Student: An exposed tryptophan stands out on a loop at this site on an RNA-binding S4 domain-containing protein.

The target's sequence is MEALRDNPLEADGVAALQVKGNFMFDPAKHPDFLGAILGTGVVREKVGDILVQGEAGAQILVDPELVEHFEMSLVQVRTVPVETRRIPLSELSVRPPRVEEMSSVEASMRLDAIASAGFRVSRSKMGDLIKAGDVRLNWRTASKTALEVKAGDVISCSGKGRLEVRSVETTKKEKFLVTLMRYI

The starting 66-residue minibinder is GFDAYLKLEKRMKKKMKERGVPKEEWNEYVDAVYDFYVNPEKFLKSAPKEERKKFLKVIFLFGINQ

Structure prediction before any mutation:
């Protein structure tokens, strides 16, 4: 809360605005908010995402230089009067992702083994995907099948999804009980 | 089982293709946006500077939250 609440301009070039209104009787969707935003005369490249909040309105991500502009000019969406105000980025209302927990016993903490288990593809196929550059480990494209994976690591694969390594425990036979969170 | 990631990936890659974004950059942009939406506070606080720059570049390029 402190770092994001008190200084949205220090959040690396993005600001959050709350667009508040009563949409109970005239619901608005993403295109309606985008249309209203562009109708204030801004170029699209200054507007980021729009997070629709049902009947309460939306939160929008914008270039910080346009905050005052939107607070003054974004006053209606569809038929609904709105009040637009900057909020701390910590107040963005995003839902936690759904995750599915699974466990696997692995002989080693190799990337190909862990990813094969989590994505439910053969070890050979997983190796091919890694060598093709389709797999990231903690934001970096993985180049080797044998990269060590640890608790807290995040694995992403193009066309397959995302995994998080929740915990690793050594078993009696010096294998690893790995708990994975599959992002669904 | 990985429906949210795959939906975002498909939507972003369609838009990145339309905008002429080099293909080799696509996967990292998808991941940056996904990381933000998984946990915005953690991403903004602790993701590497290069990942935050990728997010800013792509979020304003596409307007992808639909």

How does the binder sit against it?

Tutor: Its second helix runs past that tryptophan, the target's Trp139, while its other helices meet nearby strands and loops. All structures and binding changes here are computed, with no measurement to confirm them. Each round's mutations are made in the binder and judged against the working design, the best so far.

Student: What comes of Gly1 to Trp, Val38 to Ile, Leu56 to Lys and Asn65 to Ile?

Tutor: Predicted binding is weaker, so the starting design stays. Lys56 only grazes the target loop where leucine rested, and Ile65 loses asparagine's backbone hydrogen bond to target His30. Ile38 trades target Pro97 for Arg162, and Trp1 finds no partner. The binder also shifts, breaking its Tyr5 hydrogen bond to target Arg136. No single mutation can be blamed.

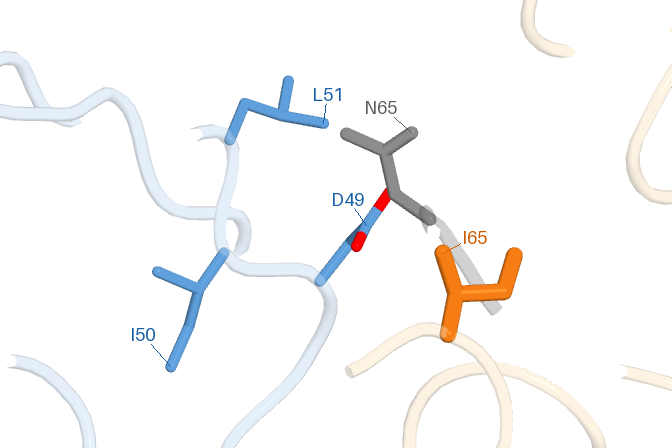
Asn65 to Ile beside target Asp49, Ile50 and Leu51, with the old side chain gray, the new one orange and target residues blue. Here and below, any dashes link polar atoms that lie close in one sampled model; the text goes by what most predictions agree on, which may be fewer bonds.

Student: And Ala47 to Met alone?

Tutor: It comes out behind in the prediction and is dropped. Neither side chain at this loop position holds a target contact. Binder Glu51 leaves target Trp139, but the contacts don't really explain the result.

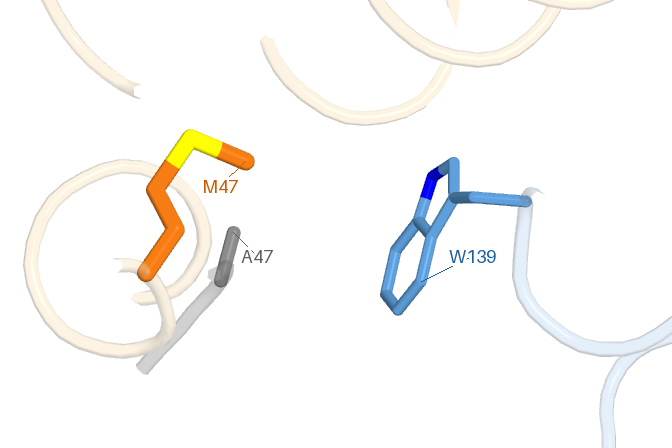
Ala47 to Met, shown with target Trp139.

Student: What about Phe2 to Val, Phe36 to Tyr, Phe60 to Trp and Phe62 to Lys?

Tutor: The modelled interface deteriorates sharply, and we keep the starting design. Phe60, in the fourth helix, lay against target Val14, Glu45 through Gly48, Val62 and Asp63; in the shifted pose, tryptophan keeps only Lys46 and Asp63. Val2 gives up a broad patch around target Gly161. Tyr36 gains a hydrogen bond to target Asp49 as binder Tyr37 loses its own, and position 62 stays out of contact. The lost aromatic packing is a plausible cause.

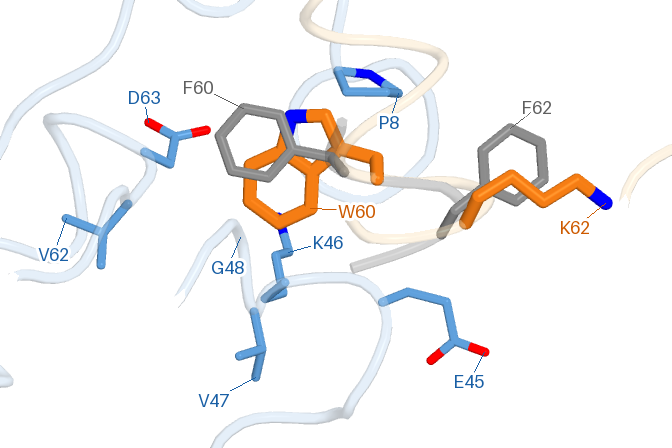
Phe60 to Trp and Phe62 to Lys, with target residues including Lys46, Val62 and Asp63.

Student: Suppose Phe60 to Trp comes with Lys45 to Thr, Ile59 to Leu and Ile64 to Glu?

Tutor: That variant is predicted to bind more weakly and is set aside. Trp60 keeps more of the patch this time but misses target Val14 and Glu45, perhaps because its larger ring fits less well. Leu59 moves from target Gly48 to Leu61, and Thr45 touches nothing. Glu64 forms a salt bridge with target Arg44, while binder Asp31 loses one with target Arg162.

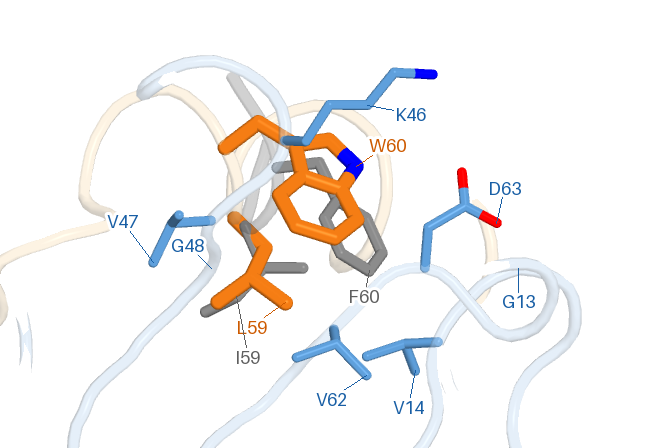
Phe60 to Trp and Ile59 to Leu, with target residues including Val14, Gly48 and Val62.

Student: How does Tyr34 to Phe fare?

Tutor: It is predicted to strengthen binding, and becomes the working design. This second-helix ring still lies against target Arg162 and Tyr183, and now reaches Pro97 too. Tyrosine's hydroxyl had no hydrogen bond to the target, so removing it may avoid burying an unpaired polar group and let the ring settle against the proline.

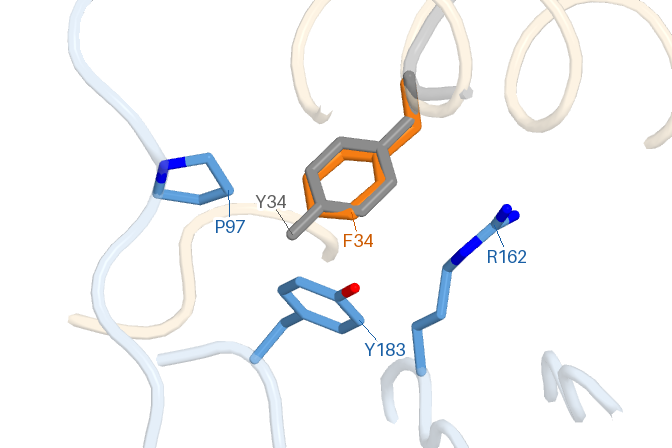
Tyr34 to Phe among target Pro97, Arg162 and Tyr183.

Student: From there, what does Phe60 to Ser do?

Tutor: Predicted binding is far weaker, so phenylalanine stays. Serine touches target Val14 and hydrogen-bonds to the Gly13 backbone, but cannot cover Lys46, Gly48 and Val62. The binder shifts, and its Phe36 comes away from target Leu61. As the only mutation this round, it suggests that the ring anchors the interface in a way a small polar group cannot.

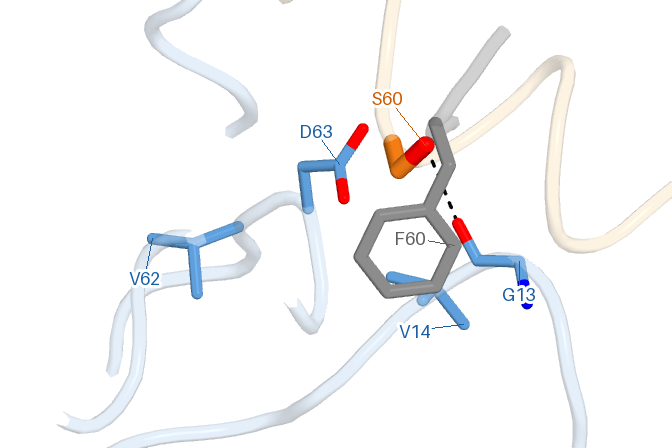
Phe60 to Ser near target Gly13, Val14, Val62 and Asp63, with the old binder laid onto the new pose.

Student: And Phe2 to Gly, Leu6 to Ala, Arg11 to Lys and Glu25 to Gln?

Tutor: Together they are predicted to weaken binding, and none is kept. Leu6, in the first helix, rested on the target's Gly159 to Gly161 turn, where alanine makes no steady contact. Phe2 is already peripheral in the working design, and positions 11 and 25 don't engage the target. Lost packing at the turn may contribute, though it isn't isolated.

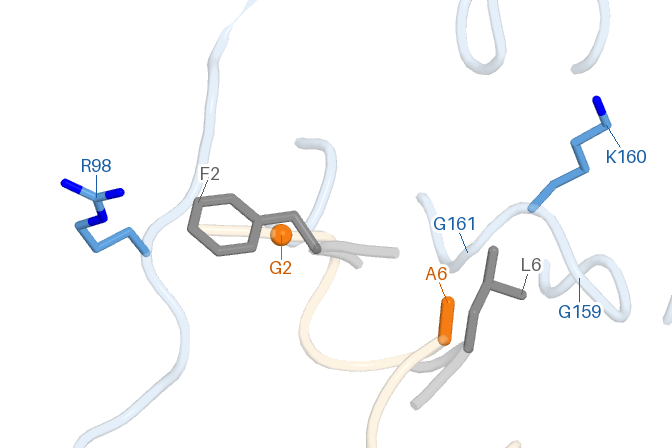
Leu6 to Ala and Phe2 to Gly, with target Arg98, Gly159, Lys160 and Gly161.

Student: What if Leu6 to Ala is joined by Phe2 to Glu, Asn27 to Tyr and Lys57 to Arg?

Tutor: Predicted binding is about the same, so the working design stands. In the second helix, Tyr27 lies against target Arg136 and Ser158 but lacks asparagine's hydrogen bond to that serine. Ala6 and Glu2 merely brush the target, and Arg57 stays clear. Binder Ala4 gains a backbone hydrogen bond with target Tyr183, while binder Pro48 and Glu51 leave Trp139. Gains and losses may cancel, and Leu6 appears replaceable.

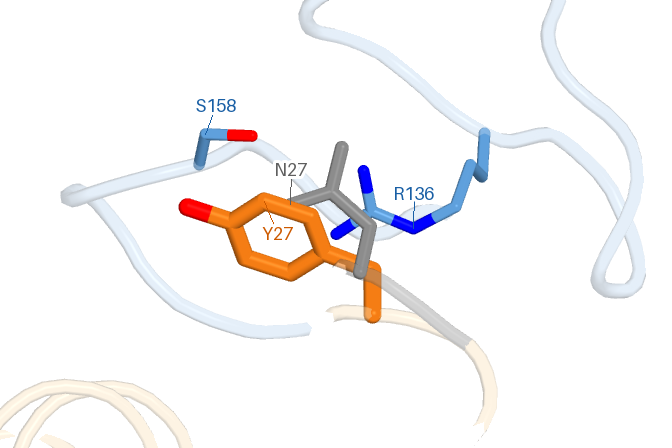
Asn27 to Tyr beside target Arg136 and Ser158.

Student: How about Tyr5 to Val, Asp31 to His, Lys45 to Pro and Phe55 to Leu?

Tutor: This comes out far behind in the prediction and is discarded. The model cannot place the binder reliably, so there are no new contacts to read. Tyr5 had hydrogen-bonded to target Arg136 and covered Ser156, Gly161 and Arg162, while Asp31 paired with Arg136's positive charge. Both of those arginine partners go at once, and proline could disrupt the third helix. Phe55 made only a glancing contact. The causes can't be separated.

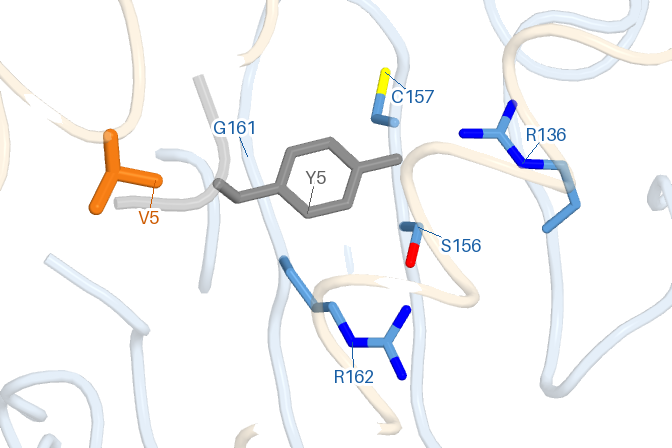
Tyr5 to Val near target Arg136, Ser156, Gly161 and Arg162, with the variant laid onto the earlier design's pose.

Student: What happens with just Leu6 to Phe?

Tutor: The modelled interface deteriorates, and leucine remains. The ring keeps target Gly159 but loses Lys160 and Gly161. As the binder shifts, its Tyr5 loses the hydrogen bond to target Arg136, and its Glu9 leaves Ser158. A rigid ring may be too bulky against this turn.

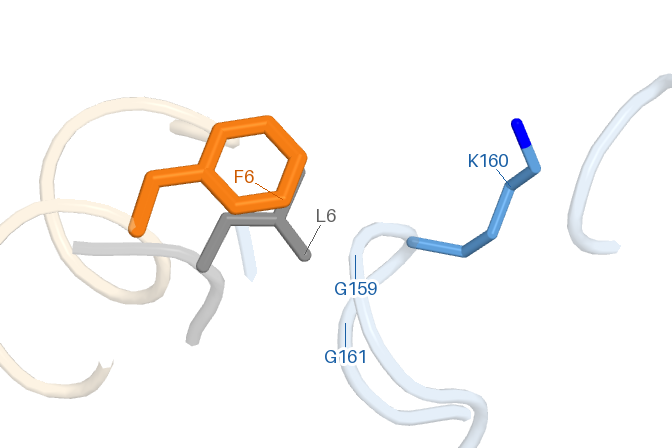
Leu6 to Phe at target Gly159, Lys160 and Gly161.

Student: And Phe2 to Glu, Leu6 to Ala, Glu18 to Lys and Asn27 to Tyr?

Tutor: The prediction is roughly level, and the working design is unchanged. Tyr27 now both contacts target Arg136 and hydrogen-bonds to Ser158, as asparagine did. Glu2 and Ala6 again make light contact, and Lys18 none. The shifted binder regains the Ala4 backbone bond seen with the similar variant, but loses its Asp31 salt bridge to target Arg136, apparently another even trade.

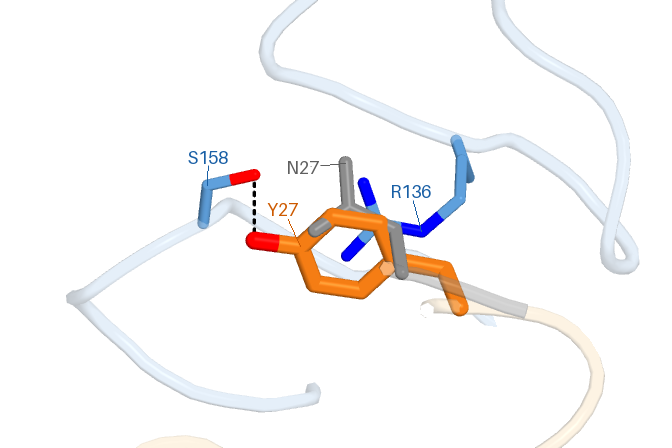
Asn27 to Tyr, shown with target Arg136 and Ser158.

Student: What about Asp3 to Leu, Tyr5 to Leu, Asn27 to Tyr and Phe60 to Asp?

Tutor: The variant is predicted to bind much more weakly and isn't kept. The binder moves, with Leu3 and Leu5 making backbone hydrogen bonds near target Pro97 and at Ile184, and Tyr27 bonding to target Ser156. But Leu5 lacks tyrosine's bond to target Arg136, Asp60 touches only the like-charged target Glu45, and binder Phe34 leaves Pro97 and Arg162. New hydrogen bonds seemingly can't make up for the lost aromatic contacts.

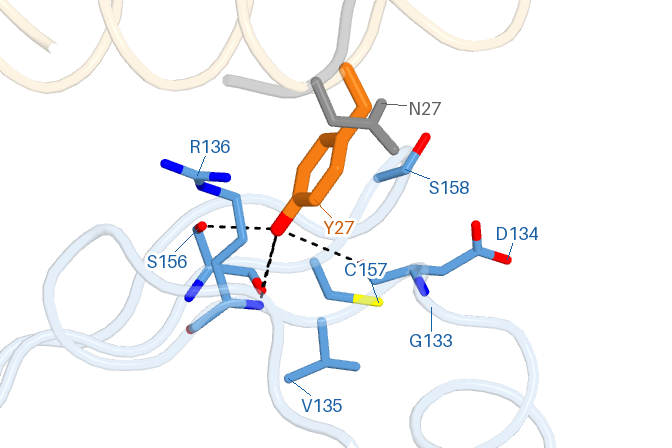
Asn27 to Tyr, with target residues including Arg136, Ser156, Cys157 and Ser158.

Student: Does Glu51 to Met make a difference?

Tutor: Predicted binding hardly changes, so it isn't adopted. Both side chains lean from the fourth helix onto target Trp139, suggesting that the contact doesn't need glutamate's charge.

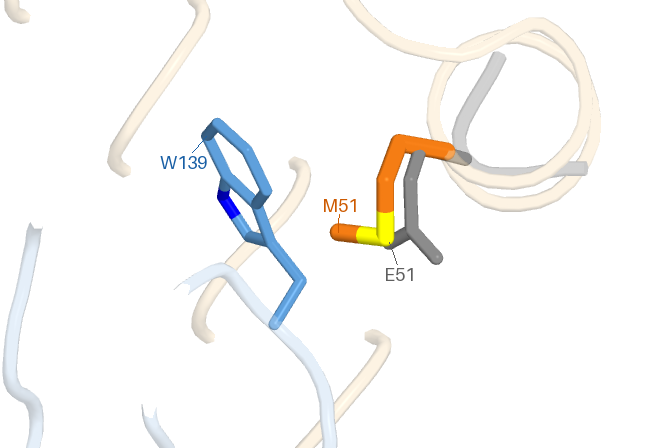
Glu51 to Met against target Trp139.

Student: And Asp3 to Ser, Leu6 to Val, Arg11 to Lys and Glu51 to Ile?

Tutor: This is predicted to bind more tightly, and all four join Phe34 in the working design. Ser3 settles against target Ile184, which aspartate only skimmed, and binder Ala4 gains a backbone hydrogen bond there. Ile51 keeps the contact with target Trp139, offering the ring a nonpolar surface. Val6 touches the turn more lightly than leucine, and Lys11 stays out of contact. The credit belongs to the set.

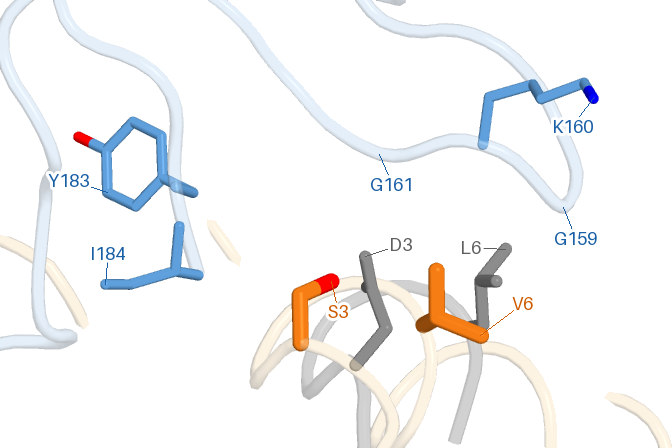
Leu6 to Val and Asp3 to Ser, with target Gly159, Lys160, Gly161, Tyr183 and Ile184.

Student: What does Glu28 to Gln do?

Tutor: It comes out about even in the prediction, so glutamate stays. Where this second-helix residue only brushed target Trp139 and Thr141, glutamine's amide hydrogen-bonds to the Trp139 backbone. Binder Gln66 meanwhile loses backbone bonds to target His30 and Asp49, which may offset the gain.

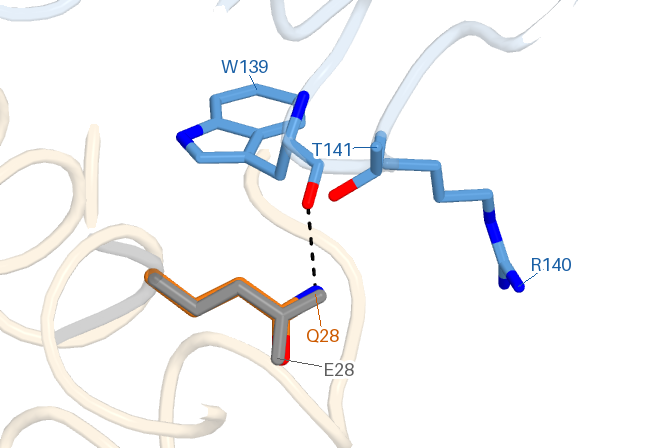
Glu28 to Gln beside target Trp139, Arg140 and Thr141.

Student: Which design is best overall?

Tutor: The one with Ser3, Val6, Lys11, Phe34 and Ile51, which has a confidently modelled interface and stronger predicted binding than the start.

Its sequence is GFSAYVKLEKKMKKKMKERGVPKEEWNEYVDAVFDFYVNPEKFLKSAPKEIRKKFLKVIFLFGINQ

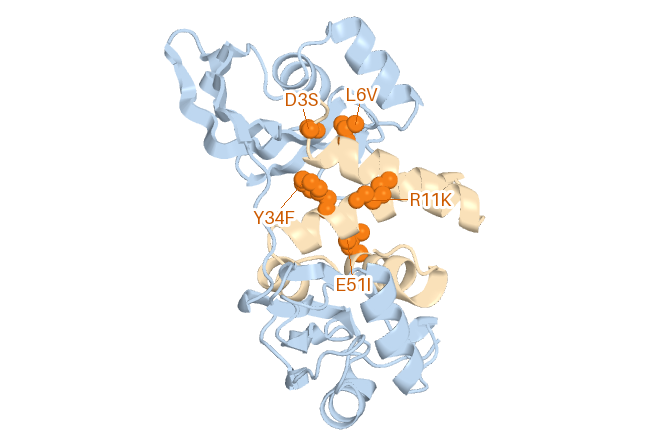
The final complex, with the target pale blue, the binder pale orange and side chains that differ from the start as orange spheres.

Student: So what does this target want from a binder?

Tutor: The predictions favor phenylalanine at binder position 60, over target Val14, Gly48 and Val62, and at 34, against target Pro97, Arg162 and Tyr183. Single mutations support both.

Less directly, they favor keeping binder Tyr5 and Asp31 as polar partners for target Arg136. Binder Asp35, bridging to target Arg162 and bonding to Trp139, and Tyr37, bonding to target Asp49, also carry the interface but are untested. Position 51 tolerates glutamate or a nonpolar chain against Trp139, and position 6 accommodates a modest aliphatic one.

The predictions argue against small polar or acidic residues at 60, and probably tryptophan there too, as well as phenylalanine at 6, methionine at 47, and hydrogen bonds gained at the expense of aromatic packing.